Substitutions in a nanobody modelled against 4-hydroxy-tetrahydrodipicolinate reductase

The target was a bacterial 4-hydroxy-tetrahydrodipicolinate reductase: MMNVLINGYLGKMGQAVVKAINDSDKFNLVCCVDINSEASDSNFSKLSEVREEVIRDTHCVIDFSNASGFMESAKFSLSNSIPFVSGSTGYSQANLDDIKHLADEKKVGVALCSNFSTGAILMSHIGSIAAKFYEYAELIESHHENKVDAPSGTSISIADAVSEGNPNRFKKVDSEVNKISNTRGGDGAGVNIHSLRLPGIIARHELIFGAKGENLTIIHNSSDRESFMPGVLLAAEHVVKNNEFIVGLENILGL

The starting nanobody, numbered sequentially like the target, was: EVQLVESGGGLVRAGGSLRLSCAASLRSDTLVITSMGWFRQDPGKEREFVAAIRWYLGRTSYPDSVKGRFTISKDNARNAVYLQMNNLKPEDTAVYYCAVRGSDQNTGLSQYYWGQGTQVTVSS

All structures and binding outcomes described here were predicted by computation, and none was measured in an assay.

The first variant, D29S with V32I in CDR1, was expected to reduce affinity relative to the starting design, which remained the baseline. Position 29 only grazed the target with either side chain. The larger I32 added target S92 and Q93 to the valine's contacts with Y91 and L96, so the contacts offered no clear reason for the decline.

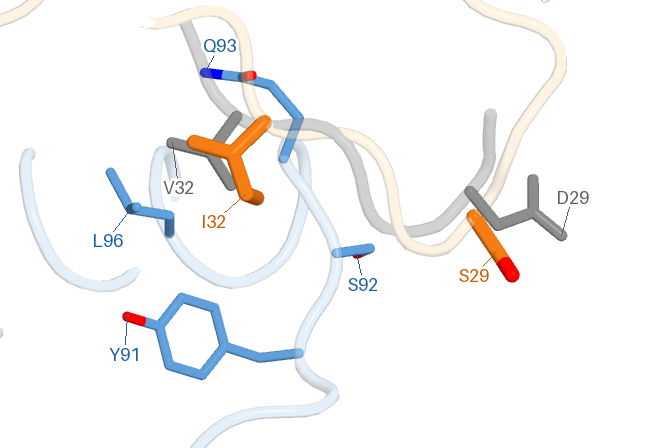
V32I and D29S beside target Y91, S92, Q93 and L96, with old side chains gray, new ones orange and target residues blue. The close-ups each come from a single predicted structure, whose polar contacts are dashed; the text counts only contacts that most of the models share.

With T34K in CDR1 and S110V in CDR3, the modelled interface improved. Both original residues had been marginal, whereas K34 formed a salt bridge with target D160 and V110 packed against it. Binder R101 also gained a salt bridge to target E164. Added positive charge plausibly suited this acidic helical surface, although neither substitution was isolated. The pair entered the baseline.

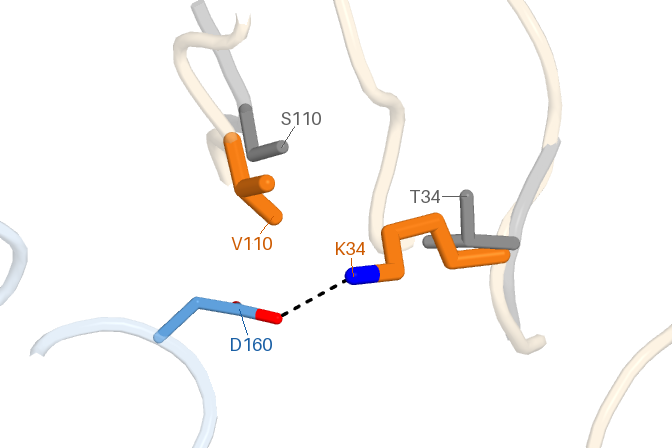
S110V and T34K near target D160, with the old binder laid onto the new pose.

Combining R101I and L109W in CDR3 was expected to reduce affinity greatly, and no reliable binding pose emerged. R101 had paired with target D160 and E164, which isoleucine cannot do, and L109 had rested on target I156, where tryptophan may have been too bulky.

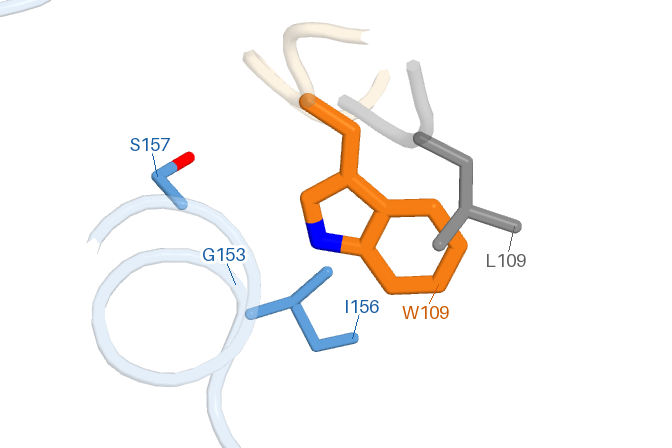
L109W beside target G153, I156 and S157.

The modelled interface deteriorated with Q105F in CDR3. The glutamine had packed on target G90 and Y91 and made a backbone hydrogen bond with G90, but phenylalanine kept only the Y91 contact. A backbone bond from binder L31 to target Q93 also disappeared, suggesting that the rigid ring disturbed the fit along this loop.

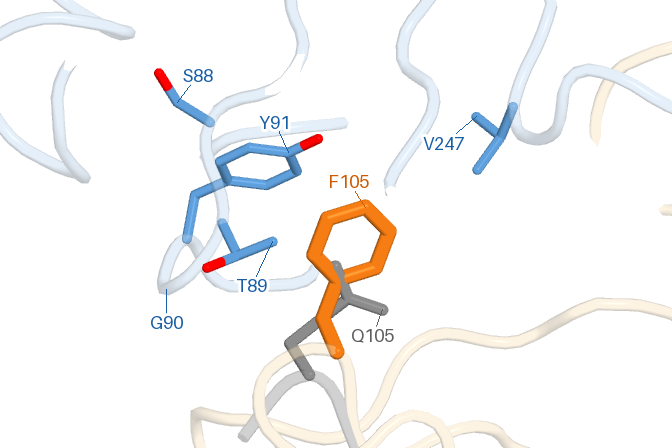
Q105F among target S88, T89, G90, Y91 and V247.

A variant carrying D29R in CDR1, R54K in CDR2 and L109M in CDR3 was expected to reduce affinity. Position 29 stayed peripheral, and M109 still packed on target I156. The clearest change was at 54, where arginine had bonded to target E164, N251 and the L255 backbone, while lysine held no steady contact. Charge alone probably could not replace arginine's reach and multiple hydrogen-bond donors.

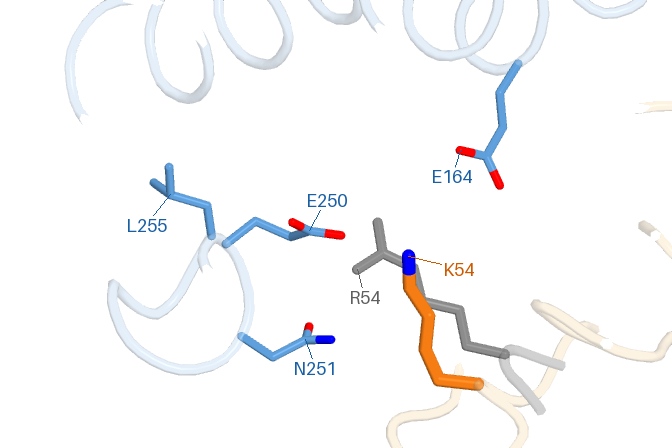
R54K near target E164, E250, N251 and L255.

L26E in CDR1 caused the modelled interface to deteriorate. The leucine had packed against target Q93, whereas glutamate found no stable partner, and the backbone bond from binder L31 to Q93 was lost. A nonpolar side chain appeared to serve this contact better than an acidic one.

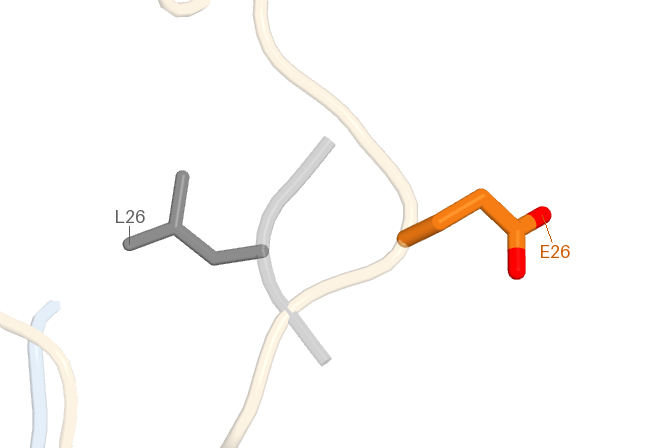
L26E, with the old binder laid onto the new pose and no target residue near enough to draw.

Together, T30N and V32I in CDR1 and L57S in CDR2 were expected to enhance affinity, and all were carried forward. I32 again spread across target Y91, S92, Q93 and L96. N30 gave up a glancing contact, and S57 lost the leucine's packing on target N251. Since V32I had also appeared in an unfavorable variant, its broader packing could not simply be credited with the gain.

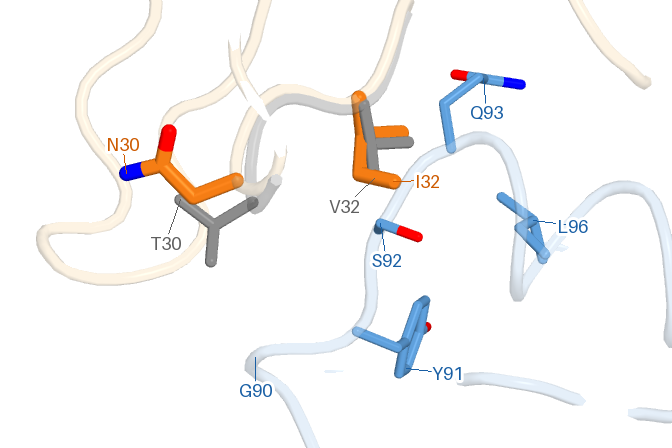
V32I and T30N beside target G90, Y91, S92, Q93 and L96.

The modelled interface deteriorated severely with Y56R in CDR2 and R101H in CDR3, leaving no credible pose. Y56 had hydrogen-bonded to target Q93 and D97 while packing on L96, K100, F245 and V247, a largely nonpolar site likely to suit a ring better than a charge. Histidine, short and mostly neutral, was also unlikely to preserve the salt bridges of R101. Either loss could have been responsible.

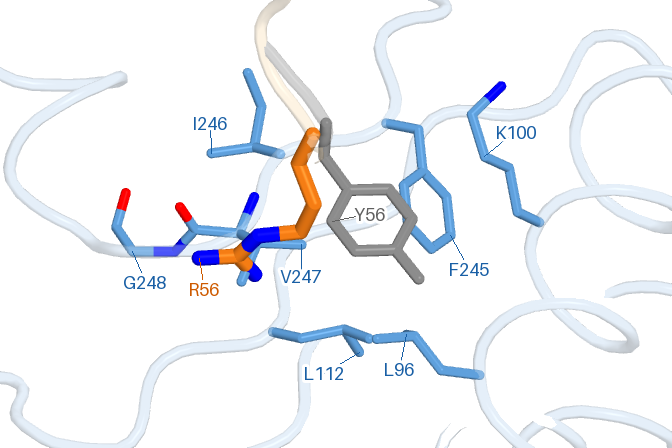
Y56R near target L96, K100, F245 and V247, with the variant laid onto the earlier design's pose.

G108E in CDR3 left predicted affinity essentially unchanged and was not retained. Glycine had brushed target I156, and glutamate only skimmed G153 and I156, consistent with a position at the rim of the interface.

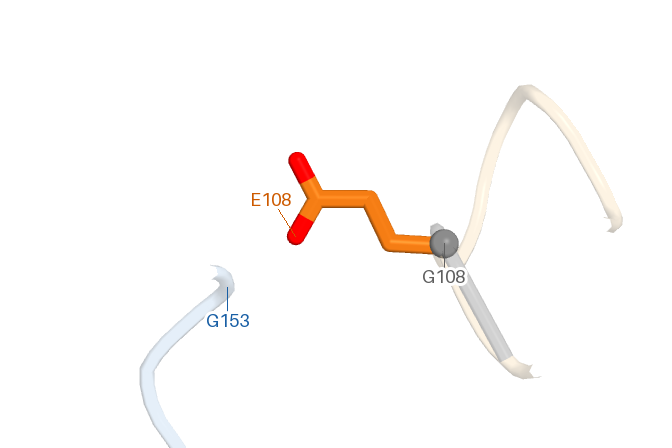
G108E beside target G153.

A large reduction in affinity was expected from I33D in CDR1. The isoleucine had packed on target Q93 and bonded to it through its backbone, whereas the aspartate variant yielded no dependable pose. Placing a carboxylate in this close-packed spot probably cost too much in lost hydration.

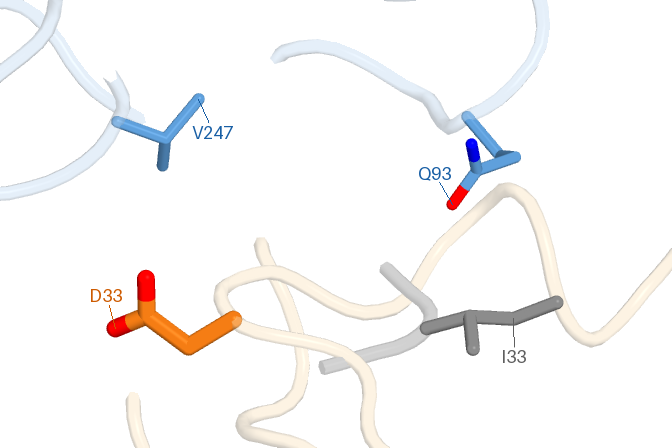
I33D near target Q93 and V247, with the variant laid onto the earlier design's pose.

When I32V and K34I in CDR1 were joined by V110S in CDR3, the modelled interface deteriorated sharply. V32 retained only target Y91, I34 lost the lysine's salt bridge to target D160, and S110 exchanged packing on D160 for a hydrogen bond. That bond evidently did not offset the combined losses, whose separate costs remained unknown.

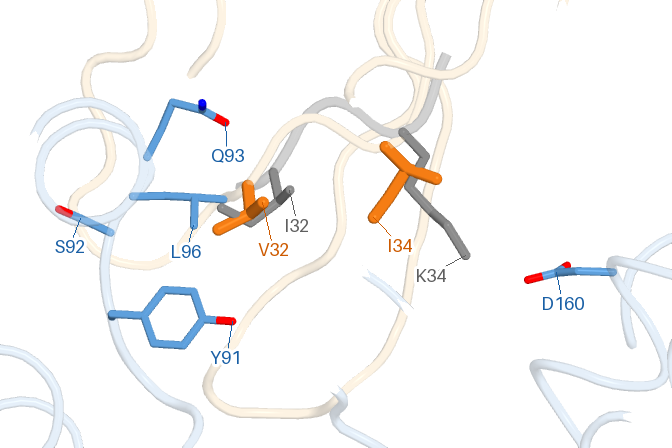
I32V and K34I with target Y91, S92, Q93, L96 and D160.

S103K in CDR3 was expected to enhance affinity and joined the baseline. The serine had made no persistent contact, but the longer lysine reached target S114, in a loop, and hydrogen-bonded to it. The backbone bond from binder L31 to target Q93 returned, although binder Y56 lost its bond to D97 and I32 its packing on Q93. The added reach was the likeliest source of the benefit.

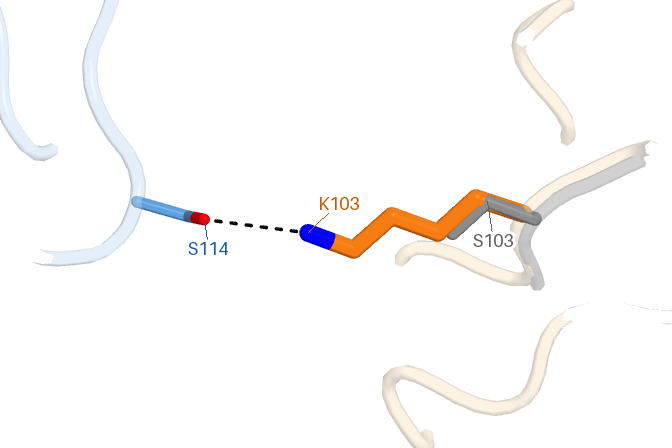
S103K beside target S114.

With L109P in CDR3, the modelled interface deteriorated markedly. Proline touched target G188 instead of packing on I156, and the bond from binder K103 to target S114 vanished. Its constrained backbone may have reshaped the loop, affecting contacts beyond the substituted position.

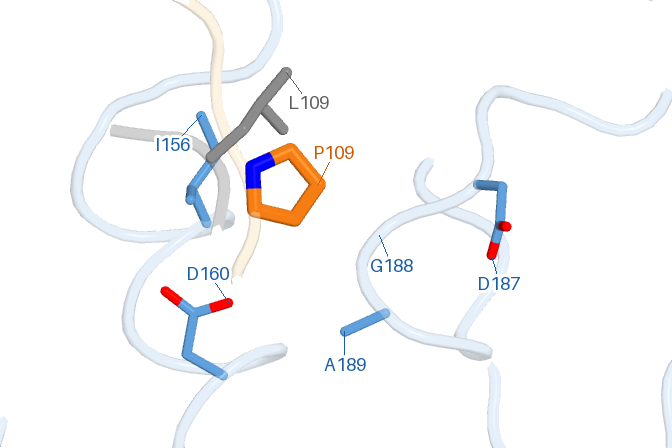
L109P among target I156, D160, D187, G188 and A189.

D29H and I33V in CDR1, combined with R101A in CDR3, were expected to reduce affinity substantially. H29 lost only fleeting contacts, and V33 kept the backbone bond to target Q93 but no longer packed on it. A101 forfeited the salt bridges to target D160 and E164, and a new bridge from binder K34 to E164 did not make up for the changes. Every replacement of R101 had thus fared very poorly, although always alongside other substitutions.

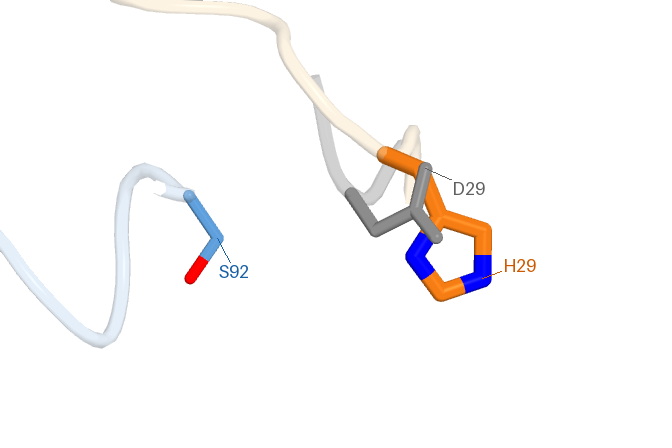
D29H beside target S92.

The CDR3 pair Q105W and G108Y made the modelled interface deteriorate. W105 kept the glutamine's packing on target G90 and its bond to the Y91 backbone while extending to T89 and S114, and Y108 packed on G153 and I156, where glycine had scarcely reached. These richer contacts did not explain the outcome.

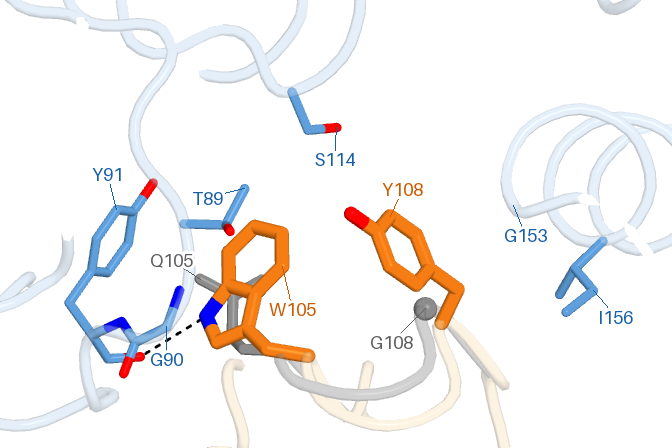
Q105W and G108Y with target T89, G90, Y91, S114, G153 and I156.

S57I in CDR2 was expected to reduce affinity. Isoleucine packed on target N251, which serine had only grazed, while binder R54 gained hydrogen bonds to N251 and the L255 backbone but lost its salt bridge to E164. That exchange may have been unfavorable, and it agreed with the earlier improvement in a variant that removed L57.

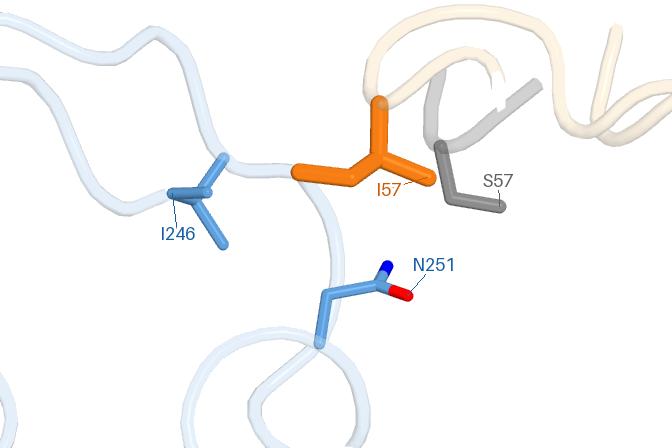
S57I near target I246 and N251.

The best design overall carried T30N, V32I, T34K, L57S, S103K and S110V. It was expected to bind far better than the starting nanobody, with moderate confidence in its modelled interface. Its sequence was: EVQLVESGGGLVRAGGSLRLSCAASLRSDNLIIKSMGWFRQDPGKEREFVAAIRWYSGRTSYPDSVKGRFTISKDNARNAVYLQMNNLKPEDTAVYYCAVRGKDQNTGLVQYYWGQGTQVTVSS

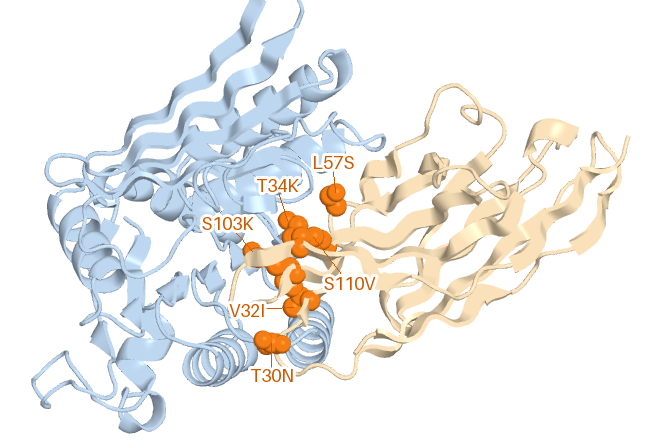
The final complex, with the target pale blue, the binder pale orange and side chains that differ from the start shown as orange spheres.

Taken together, the predictions favored basic side chains facing target D160 and E164, notably arginine at binder positions 101 and 54, with V110 packing on D160. Lysine at 34 also featured in an improvement, although its salt bridge was not among the final design's contacts. Around target Y91 to L96, the models favored aliphatic residues at 26, 32 and 33, while the ring of binder Y56 covered the adjoining patch at target F245 and V247. In CDR3, they favored lysine at 103 to reach target S114, glutamine at 105 against the G90 and Y91 loop, and leucine at 109 on I156. Position 57 did best with a small polar residue. The predictions disfavored acidic residues at 26 and 33, proline at 109, aromatic rings at 105 and replacement of the arginines at 54 and 101, and added bulk often failed to help even when it enlarged the contact surface.